Biochemist: The target is a bacteriophage CI repressor helix-turn-helix domain-containing protein from Alcaligenaceae, possibly just one domain of it.

Target sequence: MMDADGGQKQRIQQKEDELRDRVIYLAMDLAPAGRGIYRYLEERTGIPAARWQNVMLKRQLPTLAMLIALLDYRRPYAEWLLTGDDLGQGRSPSNERWESFLKHREWVQGNKAAGKED

Starting 74-residue minibinder: VDNVEVNLVMMTLLEMPDPDDAADHIADFLASMPEADAERILARLADAAFENPGISESQVRRIARRLRELRRRQ

Predicted complex (target, then binder):
């Protein structure tokens, strides 16, 4: 983390990871509960279900097409989606909802294997 | 409660390898939120179990039973 190019590159990667979390949130907000989320996202956006799955499982970063497609349906979230801050004027999830979302995602990733037995 | 919370719960039920562990984890998660919100999510899960073969009514009943037990301990 000692050279300026390395520090800036790591900062951009962190922001890309955070952007992915916000894309995942909006994709889950768009898809109605009780249906296959990846199939619904493909039908609604024209972007293949496998690409949505790779992003939702954090195997890939979101594409520009996904950003465009989500904002066609969730335009008021644009500032928050791109920057993480709605600047008090757009829409964003409440702090409680966002923290709950992140906690659950971390919990799922940390408990993928067989759980502890007590 | 909106689509996000329900979709998170449904993905957890489908992605974890042990369906009973998944149900127990979801009950713990729901116990951390207001009772009205948890009840709405449970109702949405019961509806989804009819339409989604990866989610069973027995899992939904296990979630509900454990959530009730966790709240008695609080």
């Amino acid at each position: 983390m000692m050279d300026a190019d390395g520090g800036q590159k790591q900062r951009i990667q962190q922001k890309e990871d955070e952007l992915r979390d916000r894309v995942i949130y909006l994709a889950m907000d768009l898809a109605p509960a009780g249906r296959g989320i990846y199939r619904y996202l493909e039908e609604r956006t024209g972007i293949p279900a496998a690409r949505w799955q790779n992003v939702m499982l954090k195997r890939q970063l979101p594409t520009l097409a996904m950003l465009i497609a989500l904002l066609d349906y969730r335009r008021p979230y644009a500032e928050w989606l791109l920057t993480g801050d709605d600047l008090g004027q757009g829409r964003s999830p409440s702090n409680e909802r966002w923290e709950s979302f992140l906690k659950h995602r971390e919990w799922v990733q940390g408990n993928k294997a067989a759980g502890k037995e007590d | 409660v909106d689509n996000v919370e329900v979709n998170l719960v449904m993905m957890t039920l489908l992605e974890m390898p042990d369906p009973d562990d998944a149900a127990d984890h979801i009950a713990d998660f729901l116990a951390s939120m207001p009772e009205a919100d948890a009840e709405r999510i449970l109702a949405r899960l019961a509806d989804a179990a009819f339409e989604n073969p990866g989610i069973s009514e027995s899992q939904v009943r296990r979630i509900a039973r454990r959530l009730r037990e966790l709240r008695r301990r609080q």

Where is the site?

Structural biologist: The binder's first helix lies against target M28 and D29, the loop from A31 to G34, and the helical stretch from R97 to W107. All structures and binding effects here are computational predictions, with no experimental measurements behind them.

Biochemist: Each design edits the running best, initially the starting binder. Edited residues are always the binder's, and the partners they touch are the target's. What does N7→I + E51→N do?

Structural biologist: N7, in helix 1, hydrogen bonds to the backbone of M28 and A31 and packs against M28 and I37. E51, in helix 3, grazes G34. Predicted binding is sharply reduced, and no reliable pose emerges. Isoleucine has no side-chain hydrogen bonds to offer, a likely cause, though the edits are not separated.

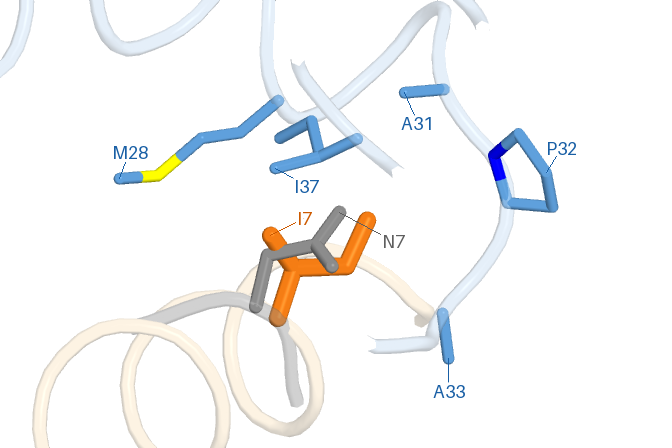
N7→I near target M28, A31 and I37, with the old side chain gray, the new one orange and target residues blue. The close-ups each come from a single predicted structure, whose polar contacts are dashed; a bond that most other predictions lack is treated as absent in the text.

Biochemist: And D2→L?

Structural biologist: D2, in the opening loop, forms a salt bridge with R97 but lies near the like-charged D29. The edit is predicted to improve binding and gives a new running best. Leucine only brushes R97, while binder F29 gains contact with S100. Relieving the repulsion may outweigh losing the bridge.

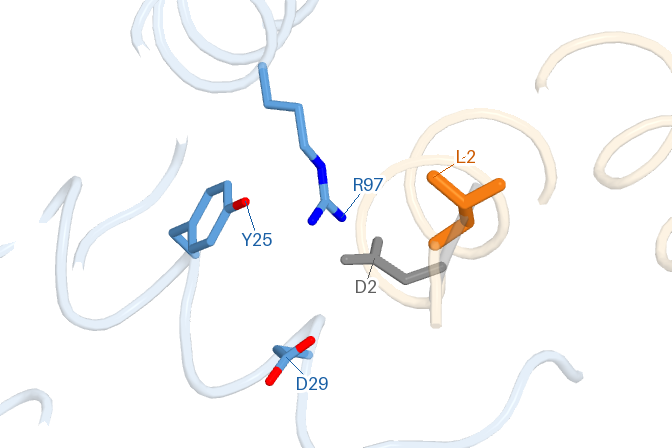
D2→L beside target Y25, D29 and R97.

Biochemist: What about N7→H + S32→E?

Structural biologist: N7 has its backbone hydrogen bonds, and S32, in helix 2, has no stable partner. Predicted binding is essentially unchanged, so neither edit is kept. Histidine still bonds to the A31 backbone and packs against M28, A31, A33 and I37, while E32 pairs with K103. A polar ring may substitute for the amide, or the new salt bridge may offset a loss.

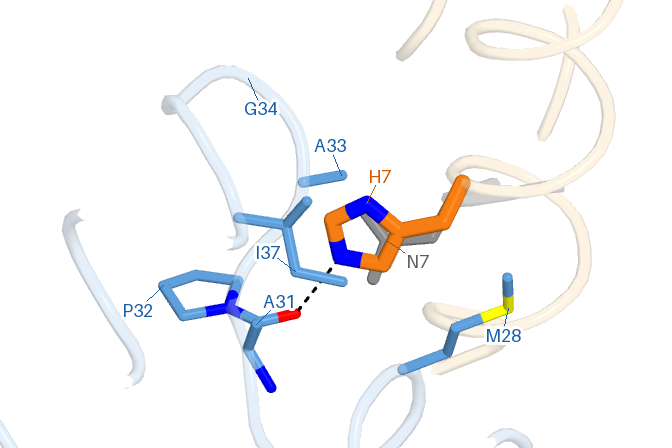
N7→H among target M28, A31, A33 and I37.

Biochemist: Does L14→I + E15→K matter?

Structural biologist: Both are in helix 1, where L14 makes no lasting contact and E15 forms a salt bridge with K112. The design is about level by the score, and the running best stands. I14 remains unengaged, K15 skims Y38, Q53, L57 and K112, and binder T12 gains V108. That salt bridge seems dispensable.

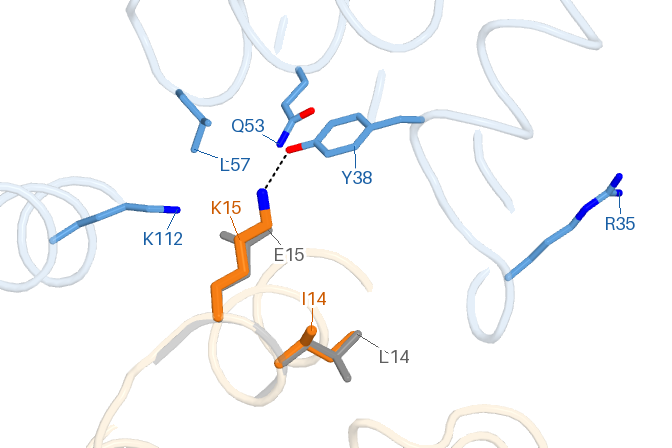
L14→I + E15→K with target Y38, Q53, L57 and K112.

Biochemist: How does L2→E + M16→P fare?

Structural biologist: L2 lightly touches R97, and M16, in the loop after helix 1, rests on W107 and N111. The pair is expected to hurt and is dropped. E2 only grazes R97. P16 loses its hold, although binder T12 and P17 pick up W107, and P17 also meets N111. The restored negative charge or the rigid proline could be responsible.

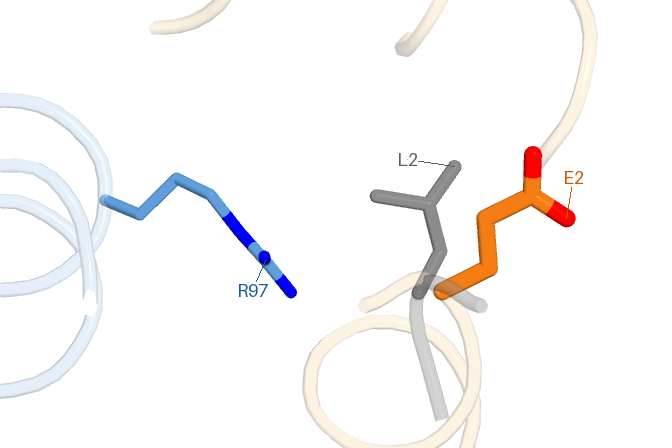
L2→E near target R97.

Biochemist: What happens with N3→R + M11→F?

Structural biologist: In helix 1, N3 packs against D29 and bonds to its backbone, while M11 touches M28. Predicted binding is improved, and both edits enter the running best. R3 keeps that bond and adds A31 and P32, despite the nearby positive R74. F11 spans M28, M56, L57 and R105. Binder E15 trades K112 for Q53 and L57. The ring plausibly fills a largely hydrophobic patch, but either edit could contribute.

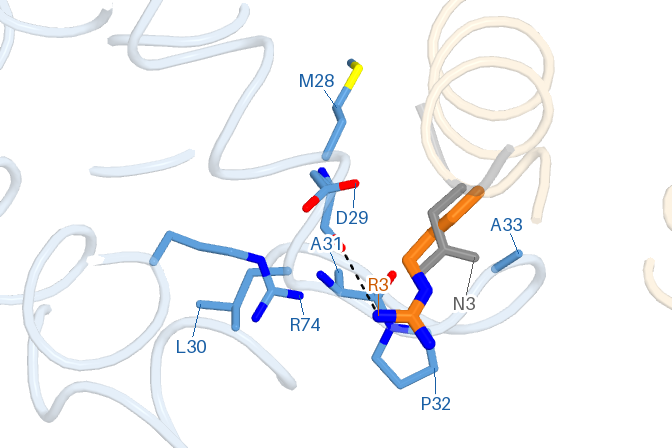
N3→R beside target D29, A31, P32 and R74.

Biochemist: And N7→Q + A48→I?

Structural biologist: N7 still bonds to the M28 and A31 backbone, and A48, in helix 3, just reaches G34. This design is inferior by the score and is set aside. Q7 bonds to the A31 and P32 backbone instead, and I48 packs against A33 and G34. Binder T12 shifts its packing from H104 to V108, and E15 loses its bond to Q53. The longer amide may nudge helix 1 out of place.

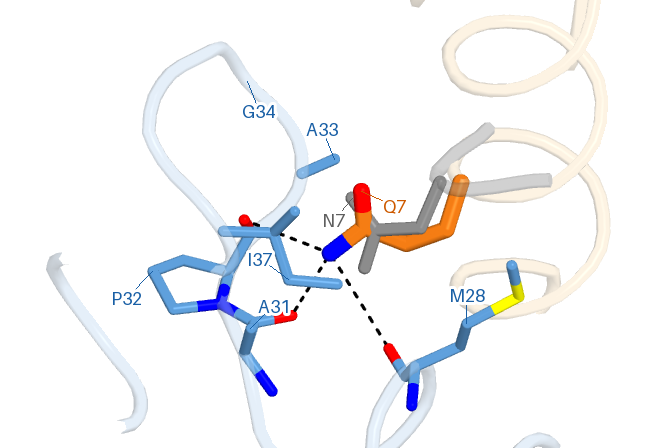
N7→Q with target M28, A31, P32 and I37.

Biochemist: What if the pair is N7→Q + D20→E?

Structural biologist: N7 starts as before, and D20, in helix 2, has no steady partner. This is predicted to impair binding, so it is not retained. Q7 again bonds to A31 and P32, binder E15 again loses Q53, and E20 engages nothing. The shared glutamine is the likelier cause on this background.

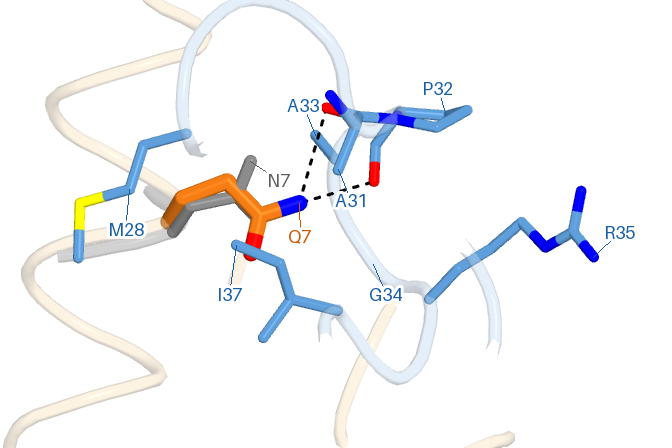
N7→Q near target M28, A31 and P32.

Biochemist: How about N7→M + E51→R?

Structural biologist: N7 holds the target backbone, while E51 now has no regular contact. The design is far inferior by the score, with no trustworthy placement, and is discarded. Methionine, like isoleucine, cannot replace the amide's hydrogen bonds, though both of those designs also alter position 51.

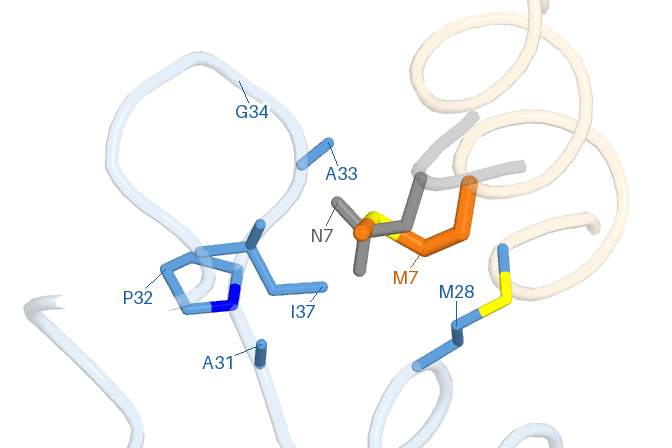
N7→M beside target M28, A31 and I37.

Biochemist: What comes of V1→S + D28→E?

Structural biologist: Neither V1, at the chain's tip, nor D28, in helix 2, has a persistent partner. The pair is expected to help and joins the running best. S1 bonds to R97 through its own backbone, while E28 stays unengaged. A small polar residue may let the terminus settle, but its contribution is not isolated.

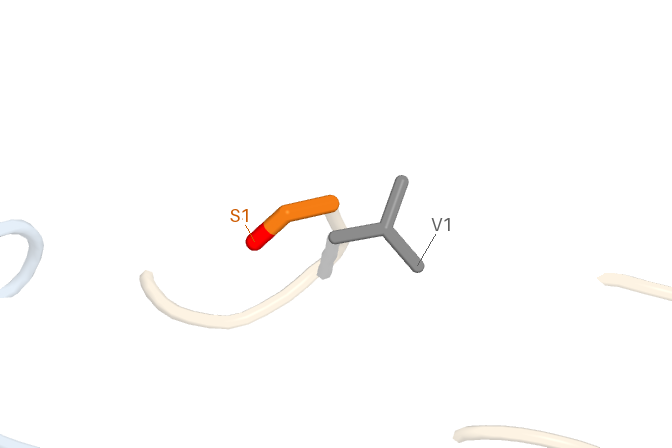
V1→S, with no target residue close enough to be drawn.

Biochemist: And E5→N + L8→Y?

Structural biologist: In helix 1, E5 forms a salt bridge with R97, and L8 nestles among M28, F101, H104 and R105. Predicted binding is greatly reduced, leaving no dependable pose, and the edits are dropped. Asparagine removes the charge pairing, and tyrosine may crowd the leucine's pocket. Either could suffice.

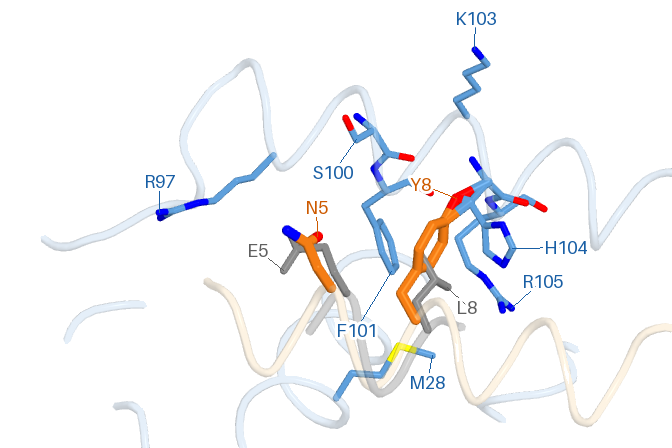
E5→N + L8→Y with target M28, R97, F101, H104 and R105.

Biochemist: What does S1→Y + M10→I give?

Structural biologist: S1 has its backbone bond to R97, and M10, in helix 1, lies against G34. The pair is expected to hurt badly and is not kept. Y1 has no stable contact, and I10 scarcely reaches G34. Bulk at the tip or branching within the helix may be unwelcome, but these small contact losses do not explain so large a drop.

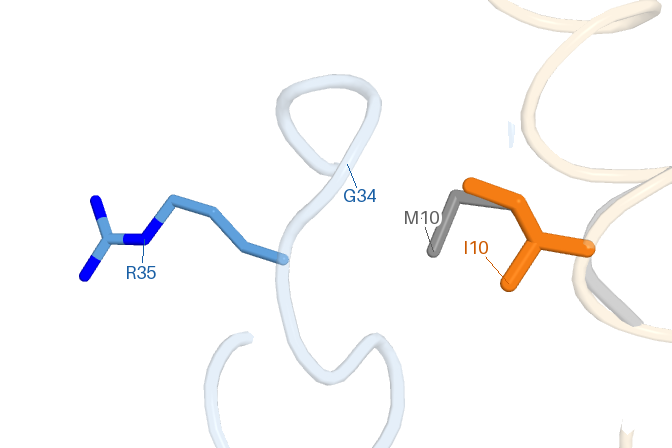
M10→I near target G34 and R35.

Biochemist: How does E15→D + D21→N compare?

Structural biologist: E15 now hydrogen bonds to Y38 and Q53 and packs against L57, while D21, in helix 2, grazes W107. Predicted binding is reduced, so the running best stays. D15 only brushes Y38 and L57, and N21 skims W107 and N111. Aspartate may be too short, whereas the longer lysine was tolerated earlier.

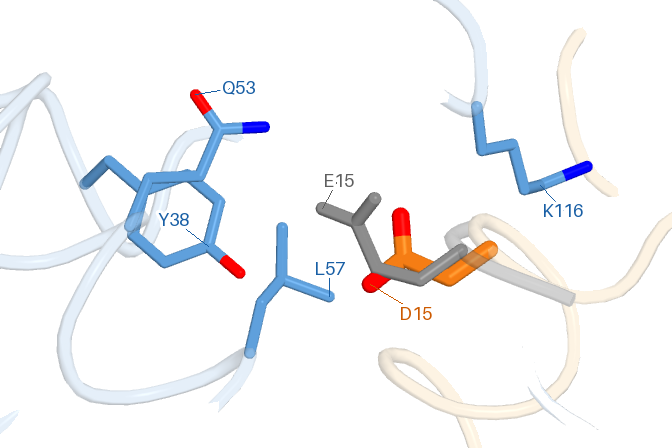
E15→D beside target Y38, Q53 and L57.

Biochemist: What about N7→A + H25→Y?

Structural biologist: N7 keeps its usual bonds. H25, in helix 2, hydrogen bonds to H104 and packs against it and W107. The edits are predicted to impair binding severely and are left behind. No convincing pose forms. Alanine removes the amide, and tyrosine may disrupt the histidine pairing, so the blame cannot be divided.

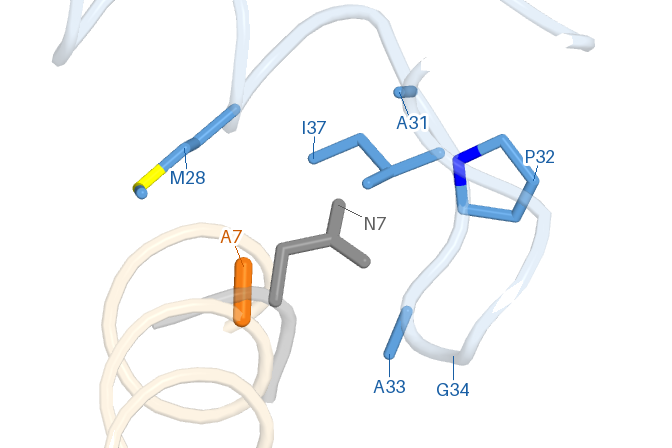
N7→A near target M28, A31 and I37.

Biochemist: And M16→V + A48→I?

Structural biologist: M16 now touches W107, V108, N111 and K112, and A48 rests on G34. This design is superior by the score and becomes the running best. V16 keeps only W107, while I48 covers A33 and G34. Binder E5 adds packing with R97, N7 trades I37 for A33, and M10 leaves G34. E15 gives up its Y38 bond and gains a backbone bond with A113. Better cover of the target loop may help, although I48 also appeared in an inferior design alongside Q7.

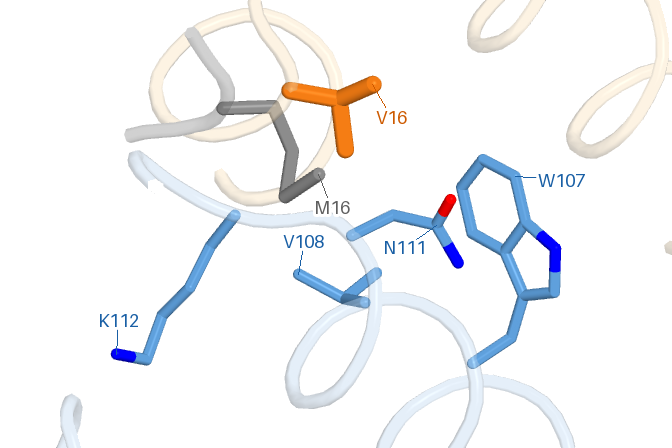
M16→V with target W107, V108, N111 and K112.

Biochemist: What does F11→M do alone?

Structural biologist: F11 sits against M28, M56, L57, R105 and V108. The reversal is expected to hurt, so phenylalanine stays. Methionine reaches just M28 and Y38. The new packing of binder E5 and N7 disappears, as does E15's bond with A113, though E15 gains V108. This isolates a predicted benefit of the ring, probably from filling the patch more completely.

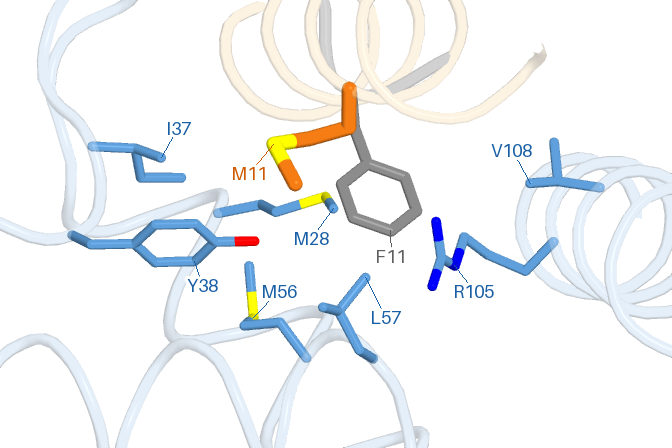
F11→M among target M28, Y38, M56, L57, R105 and V108.

Biochemist: And N7→Q + D21→A?

Structural biologist: N7 bonds to the M28 and A31 backbone and packs against M28 and A33, while D21 leans on W107. Predicted binding is about unchanged, and neither edit is adopted. Q7 again bonds to A31 and P32, and A21 retains W107. Binder V16 gains N111 and P17 gains K112, while E5 loses its packing with R97. Glutamine's cost may depend on the background, or be offset here.

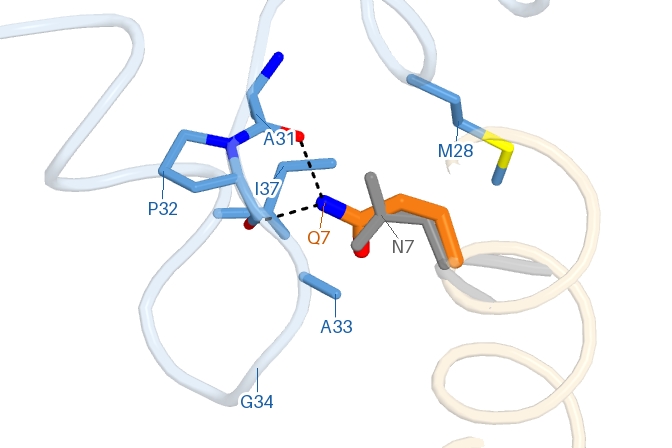
N7→Q beside target M28, A31, P32 and A33.

Biochemist: Which design is best overall?

Structural biologist: The one carrying V1→S + D2→L + N3→R + M11→F + M16→V + D28→E + A48→I. Its predicted binding is greatly improved over the start, and its interface is modelled with confidence.

Final sequence: SLRVEVNLVMFTLLEVPDPDDAADHIAEFLASMPEADAERILARLADIAFENPGISESQVRRIARRLRELRRRQ

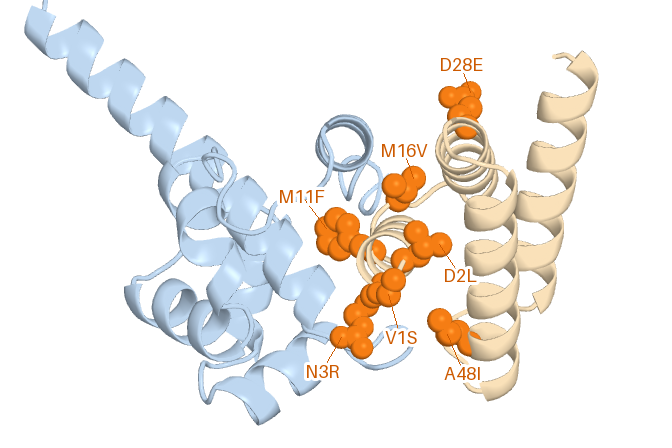
The whole final complex, with the target pale blue, the binder pale orange and side chains that differ from the start as orange spheres.

Biochemist: So what does this target want from a binder?

Structural biologist: The predictions favor a first helix with hydrophobic V4, L8 and F11 around target M28, the aromatic ring at binder position 11 being the best supported. Binder position 7 needs a hydrogen-bonding side chain for the target backbone, preferably asparagine. Histidine or glutamine is sometimes tolerated, whereas every design with a nonpolar residue there loses its pose.

On weaker evidence from paired edits, they favor binder S1 and acidic E5 toward target R97, R3 along target D29 to P32, and a long side chain at position 15. Binder H25 suits target H104, and nonpolar V16 and I48 suit target W107 and the A33–G34 loop, respectively.

They argue against an acid at binder position 2, near target D29. More tentatively, they disfavor tyrosine at binder positions 1, 8 and 25, isoleucine at 10 and proline at 16.